Target, an integrase from Pseudonocardiaceae (possibly a single domain of it): MTQPQRDRLAEQQAQLLRALLADGPPPPGFDPRRLDVEATALRSKRRRVVAMIQPDVCTDLEDRFVPLFAEYARAHPRTVGSRAREDAAGFVEWLRENGHLPRVKWWRRRATKSR

Starting design, a 69-residue minibinder: MEIEEKFKELKKEYESGKLDSKETYKKLKKLLKKYGLELFDEIVDYYADPKLAFRIAELFIKIYSKVVS

Co-folded model of the target and the binder:
Amino acid sequence: MTQPQRDRLAEQQAQLLRALLADGPPPPGFDPRRLDVEATALRSKRRRVVAMIQPDVCTDLEDRFVPLFAEYARAHPRTVGSRAREDAAGFVEWLRENGHLPRVKWWRRRATKSR
Amino acid sequence: MEIEEKFKELKKEYESGKLDSKETYKKLKKLLKKYGLELFDEIVDYYADPKLAFRIAELFIKIYSKVVS
Repeated sequence: MTQPQRDRLAEQQAQLLRALLADGPPPPGFDPRRLDVEATALRSKRRRVVAMIQPDVCTDLEDRFVPLFAEYARAHPRTVGSRAREDAAGFVEWLRENGHLPRVKWWRRRATKSR
Repeated sequence: MEIEEKFKELKKEYESGKLDSKETYKKLKKLLKKYGLELFDEIVDYYADPKLAFRIAELFIKIYSKVVS
């Protein structure tokens, strides 16, 4: 494989990654419906991992969890090298900034107090 | 293409039950890296679903086919 081919390969992979994770345009020659199916599956998996890390927060949201996470994920695509713990913390912070959770960490003090 | 043949072989090994999920991820990542498709790793480690990983790998292999062919 030549160096120009490696450069195009890196560029096309980055475009595909943005289309799958960051609502970027499909690379040429890709079916947008197929990419949407896979992007949706990836967001669902991302959501389930966040729910595993932050179960109490996600349970408290009840039926708002799925749509709120979809909104968050669209605005905050996973970046290269990001980790699931950082993603879960980012979702919680986004919820607070947008008025879906209290800004005060009273639940942490309550858990300590009830001991 | 060689990468497509190796991909189909790996998929058959997984579907026949010869590979567990961890070994499947290792082999799939190694295969795609050999052909310069290392950005696949950025997605596959985030989810533990080999069927989804194979579907995503197909998309990366299509990139390779377009560029090299």

The site comprised a hydrophobic patch of the target (Leu9, Leu16, Leu17, Leu20, Phe30, Leu35 and Leu42), the polar Gln13, and a charged rim including Arg34, Glu38, Lys45 and Arg78. The binder met it with helices 3 and 4 and the loop preceding helix 3. All structures and outcomes described here were computed, and none was measured in an experiment. Mutations always refer to the binder, and the starting design was the first baseline.

The first candidate combined Glu38Tyr, Tyr46Asp and Ile63Phe. Binder Glu38 had made a backbone hydrogen bond to target Gln13, Tyr46 had touched target Arg46, Arg78 and Ala84 and hydrogen-bonded to Asp87, and Ile63 had rested on target Gln12, Leu16 and Phe30. The candidate ranked worse and was dropped. Tyr38 kept the backbone bond and Phe63 additionally reached target Pro27, but Asp46 made no lasting contact. Either the lost tyrosine or the added bulk at 63 could have been responsible.

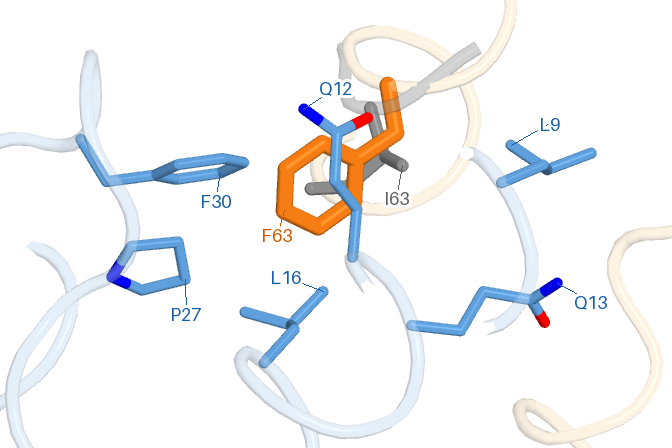
Ile63Phe near target Gln12, Leu16, Pro27 and Phe30, with the old side chain in gray, the new one in orange and target residues in blue. In every panel, a dashed line is a polar contact in that particular model; the text counts only contacts that most of the models share.

Tyr46Glu was next joined by Arg55Tyr and Leu59Trp. In helix 4, Arg55 had formed a salt bridge with target Glu38 and a backbone hydrogen bond to Arg34, while Leu59 had sat among target Leu16, Leu20, Phe30, Arg34 and Leu35. This set came out far behind in the prediction. Glu46 lost touch with the target, Tyr55 kept only packing contacts, and Trp59 retained the leucine's neighbors. Losing the charge pair was a plausible cost, though it was not isolated.

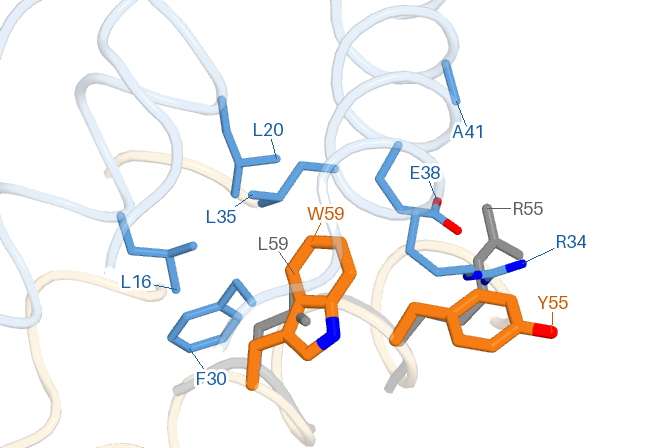
Leu59Trp and Arg55Tyr beside target Leu16, Phe30, Arg34 and Glu38.

Another candidate paired Tyr46Asp with Lys62Leu and Tyr64Val. Lys62 had lain against target Phe30 and hydrogen-bonded to the Gly29 backbone, and Tyr64 had covered target Leu9. The ranking was essentially unchanged, and the baseline stayed. Asp46 was again disengaged, Leu62 kept only Phe30, and Val64 just grazed Leu9. Binder Tyr47 shifted toward target Met52 and Ile53, which may have compensated. Tyr46 was thus dispensable in at least this combination.

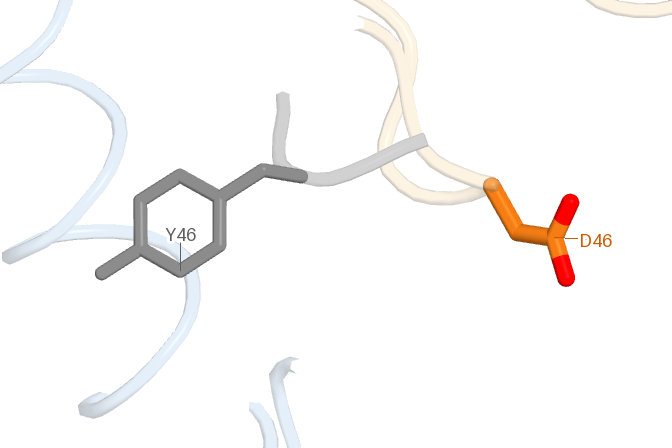
Tyr46Asp, with the old binder overlaid on the new pose and no target residue near enough to be drawn.

Gly36Asp, Glu42Asp and Lys62Gln followed. Gly36, in the loop, had bonded to target Gln13 through its backbone. Glu42, in helix 3, had touched target Leu17 and Val80 and bonded to the Gly81 backbone, and Lys62 had contacted target Gly29 and Phe30. The candidate was predicted to bind better and became the baseline, with all three mutations retained. Asp36 kept the Gln13 bond and reached target Met1, Asp42 made a backbone hydrogen bond to target Arg78, and Gln62 stayed on Phe30. Binder Tyr47 also gained contact with Arg78. The shorter acid at 42 may have suited this basic loop while drawing charge away from Leu17, but credit could not be divided.

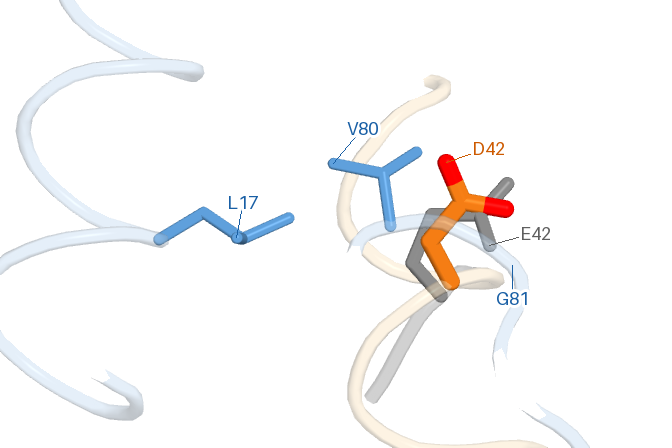
Glu42Asp next to target Leu17, Val80 and Gly81.

Tyr47Phe, Leu59Met and Ile63Leu were tested together. Tyr47 had touched target Leu42, Lys45 and Arg46 and hydrogen-bonded to Arg78, while Leu59 and Ile63 had covered the patch around target Leu16 and Phe30. These changes were expected to hurt and were not kept. Leu63 preserved its contacts and Met59 lost target Leu20, but Phe47 retained only Leu42, and binder Asp49 lost its salt bridge to target Lys45. The tyrosine hydroxyl may have helped hold this end of the interface in place.

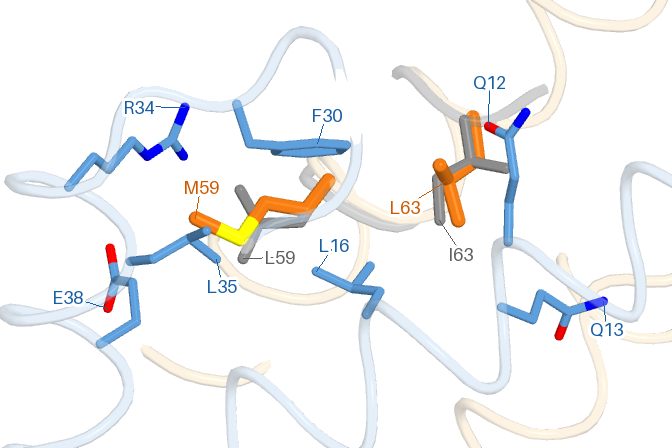
Leu59Met and Ile63Leu against target Gln12, Leu16, Phe30 and Leu35.

Leu52Val and Ile63Pro both altered helix 4, where Leu52 had met target Leu42 and Lys45, and Ile63 had met target Gln12, Gln13, Leu16 and Phe30. The pair ranked far worse. Val52 scarcely reached Leu42, and Pro63 lost Gln13 and Leu16. Both removed hydrophobic surface, and a proline within the helix probably also disturbed its backbone hydrogen bonding.

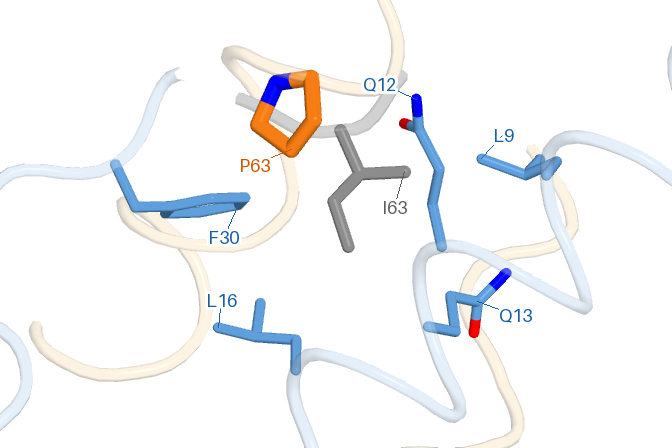
Ile63Pro near target Gln12, Gln13, Leu16 and Phe30.

The next candidate carried Leu37Gln and Tyr47Trp. Leu37 had leaned on target Leu9 and Gln13, and Tyr47 had spanned target Leu42 to Arg78. Predicted binding was much worse. Gln37 hydrogen-bonded to Gln13, but the backbone bonds from binder Glu38 and Leu39 to that residue disappeared, and Trp47 found no stable partner. The indole may have been too large for the tyrosine's place, and the new polar bond apparently did not make up the losses.

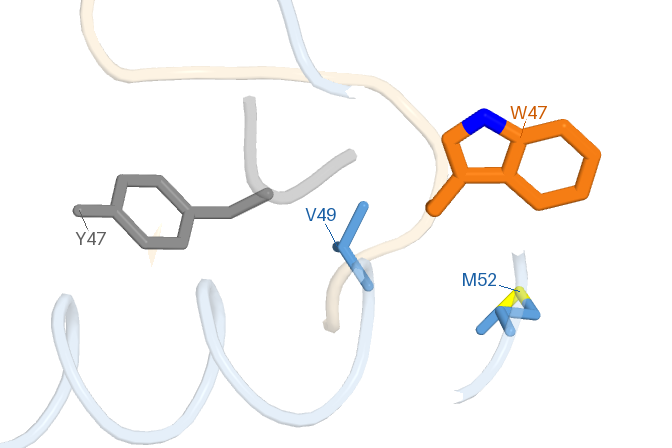
Tyr47Trp with target Val49 and Met52, the old binder overlaid on the new pose.

Glu38Pro and Ser69Gly changed the start of helix 3 and the binder's C-terminus. Binder Glu38 had made a backbone bond to target Gln13, whereas Ser69 had no persistent contact. This candidate came out ahead in the prediction, and both mutations entered the baseline. Pro38 only brushed Gln13 and Gly69 remained free, while binder Asp36 gained target Leu9 and binder Val68 gained target Met1. Direct contacts at the mutated positions did not explain the gain. Proline often suits the first turn of a helix and may have steadied the adjoining loop.

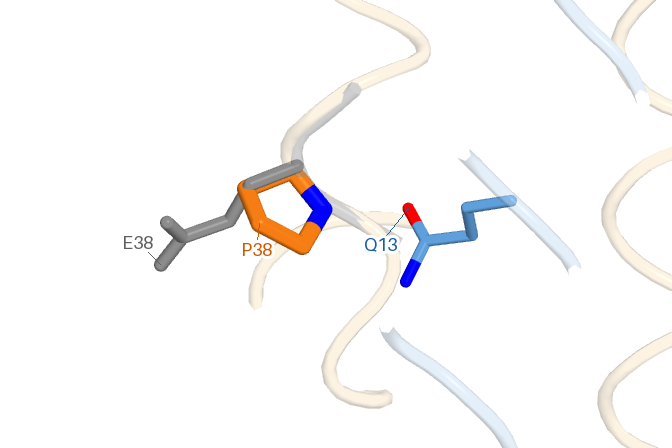
Glu38Pro beside target Gln13.

Phe60Tyr and Tyr64Ile replaced aromatic residues in helix 4. Phe60 had rested on target Gln13, Leu16 and Leu17, and Tyr64 on target Leu9. The result ranked worse than the baseline. Tyr60 hydrogen-bonded to Gln13 but lost Leu17, Ile64 hardly met Leu9, and binder Asp36 lost its contacts. The added hydroxyl may have fitted poorly in this largely nonpolar spot and displaced the neighboring loop.

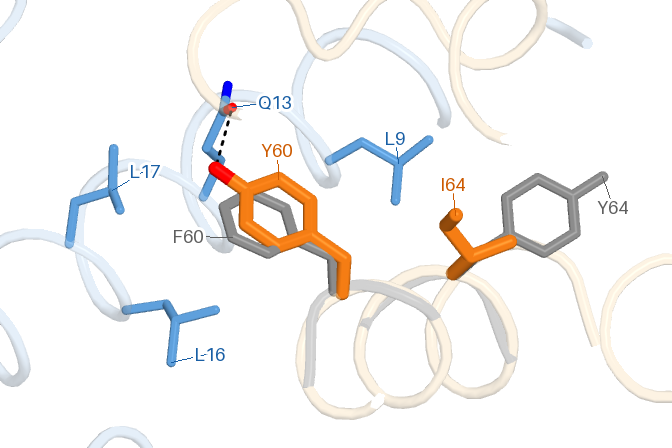
Phe60Tyr and Tyr64Ile with target Leu9, Gln13, Leu16 and Leu17.

Pro38Thr was combined with Arg55Asn. Pro38 had been marginally in contact with target Gln13, and Arg55 had paired with target Glu38. The candidate fell behind in the prediction. Thr38 restored the backbone bond to Gln13, and Asn55 kept the one to target Arg34 but could not form a salt bridge. The recovered bond seemingly did not offset the loss of the charge, the proline or both.

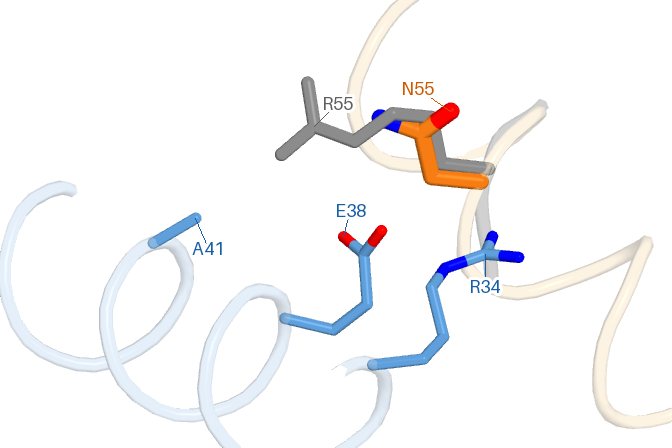
Arg55Asn near target Arg34, Glu38 and Ala41.

Asp49Tyr and Glu58Ala replaced acids that had formed salt bridges with target Lys45 and Arg34, respectively. Together they were expected to hurt considerably. Tyr49 lay against target Lys45 and Arg48, and Ala58 had no regular contact. Packing was probably a poor substitute for charge pairing along this basic rim.

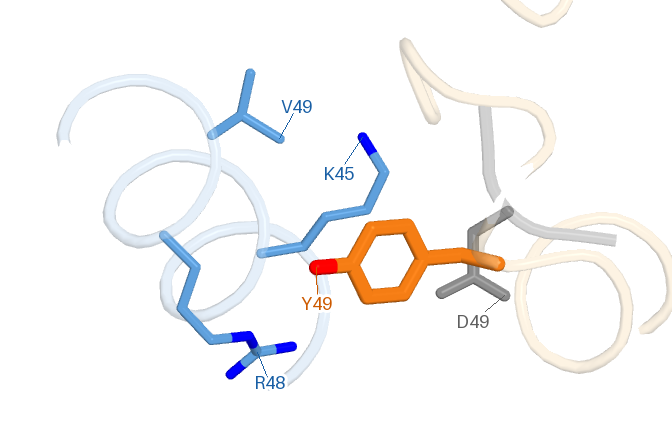
Asp49Tyr beside target Lys45, Arg48 and Val49.

Leu37Gln was then tried with Arg55Leu. In this baseline Leu37 touched target Gln13, and Arg55 engaged target Arg34 and Glu38. The candidate ranked far worse. Gln37 stayed against Gln13, but binder Leu39 again lost its backbone bond there, and Leu55 made only a glancing contact with Glu38. A nonpolar side chain offered that carboxylate no partner, which likely compounded the disturbance near Gln13.

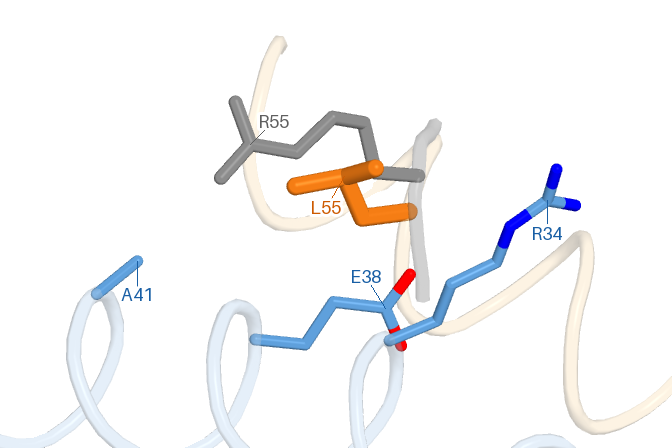
Arg55Leu with target Arg34, Glu38 and Ala41.

Ile43Phe, Leu52Phe and Phe60Tyr enlarged side chains facing the hydrophobic patch. Ile43 had contacted target Leu17, Leu52 target Leu42 and Lys45, and Phe60 target Gln13, Leu16 and Leu17. This candidate was predicted to bind far worse. Phe43 traded Leu17 for Leu42, Phe52 added target Ala41, and Tyr60 kept only Leu16. Binder Leu39 also came away from Gln13, suggesting that the extra volume had shifted the helices.

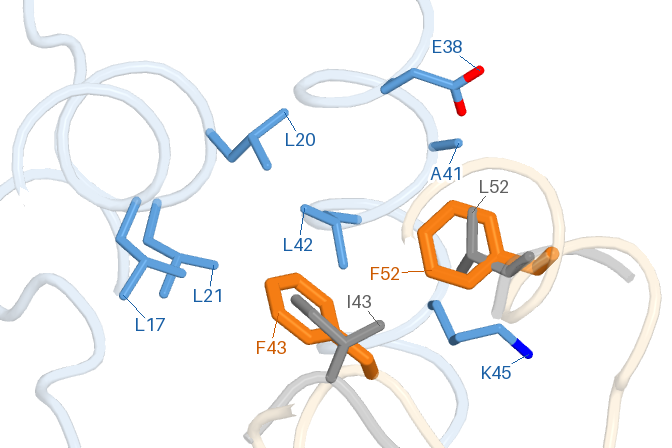
Leu52Phe and Ile43Phe among target Leu17, Ala41, Leu42 and Lys45.

Tyr35Leu, Asp49Ala and Val68Leu were spread across the binder. Tyr35, in helix 2, had skimmed target Leu9, Asp49 had paired with target Lys45, and Val68 had touched target Met1. The prediction placed the candidate far behind. Leu35 made a backbone bond to target Gln13 and Leu68 added target Gln5, but binder Asp36 lost its contacts and Ala49 barely reached Lys45. The missing salt bridge and the rearranged loop were both plausible causes.

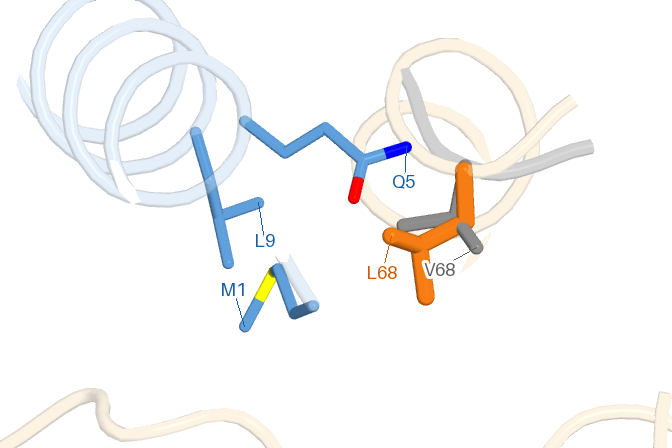
Val68Leu near target Met1, Gln5 and Leu9.

Tyr47Trp was also paired with Asp49Glu. Tyr47 had contacted target Leu21, Leu42, Lys45, Arg46 and Arg78, and Asp49 had bridged to target Lys45. The pair ranked much worse. Trp47 moved to target Val49 and Met52, Glu49 switched to target Arg48, and binder Asp42 lost its salt bridge with Arg78 and its bond to target Gly81. The larger residues appeared to have pushed this region out of register, even though the charge at 49 was conserved.

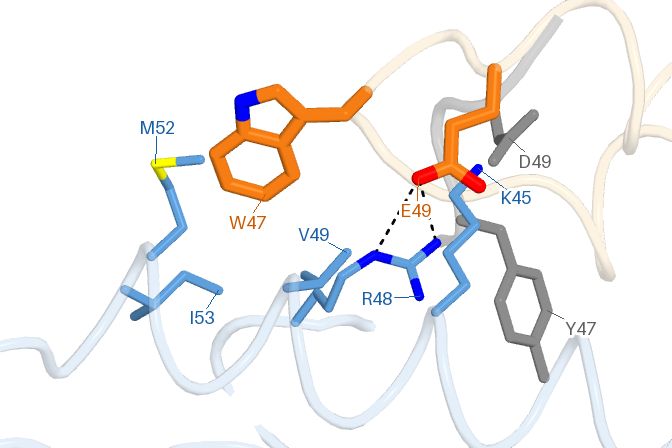
Tyr47Trp and Asp49Glu with target Lys45, Arg48, Val49 and Met52, the old binder overlaid on the new pose.

A further candidate combined Tyr47Phe, Arg55Glu and Ile63Met. Tyr47 had hydrogen-bonded to target Arg78, Arg55 had paired with target Glu38, and Ile63 had covered target Gln12, Leu16 and Phe30. These mutations were expected to hurt greatly. Met63 kept its neighbors, but Phe47 retained only target Leu42 and Lys45, and Glu55 sat close to the like charge of Glu38. Repulsion there and the lost hydroxyl probably both contributed.

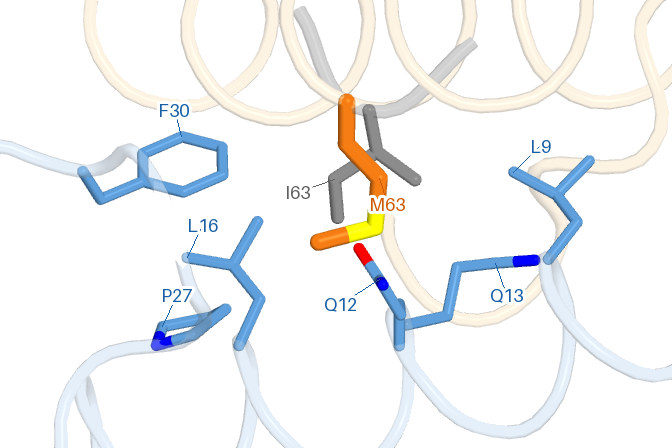
Ile63Met against target Gln12, Gln13, Leu16 and Phe30.

The best design overall carried Gly36Asp, Glu38Pro, Glu42Asp, Lys62Gln and Ser69Gly. It ranked far better than the starting design, and its interface was predicted with confidence.

Final design: MEIEEKFKELKKEYESGKLDSKETYKKLKKLLKKYDLPLFDDIVDYYADPKLAFRIAELFIQIYSKVVG

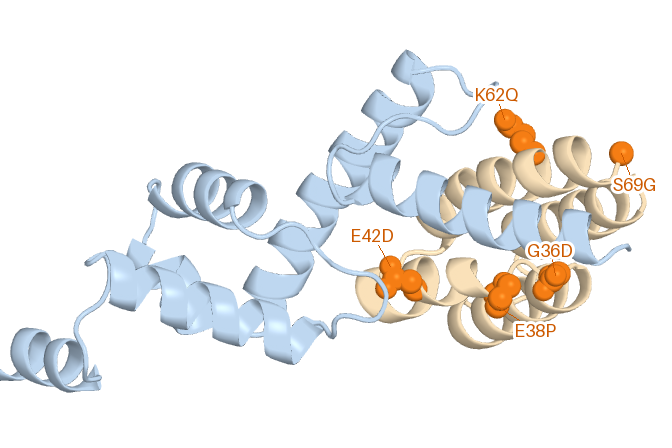
The final complex, with the target in pale blue, the binder in pale orange and side chains that differ from the start as orange spheres.

Because mutations always came in groups, the preferences at single positions remained inferences. Over the target's hydrophobic patch, the predictions favored binder Ile43, Leu52, Leu59, Phe60 and Ile63, with no benefit seen from larger rings. They favored a loop and helix start (Asp36, Leu37, Pro38 and Leu39) that held backbone hydrogen bonds to target Gln13. At the rim they favored complementary charges: binder Asp42 with target Arg78, Asp49 with Lys45, Arg55 with Glu38, and Glu58 with Arg34. Tyrosine was preferred at binder position 47, where it combined packing with a hydrogen bond to target Arg78, whereas positions 46, 62 and 64 seemed more tolerant. The predictions disfavored candidates with phenylalanine or tryptophan at 47, a neutral or acidic residue at 55, a replaced Asp49, glutamine at 37, tyrosine at 60, or proline within helix 4.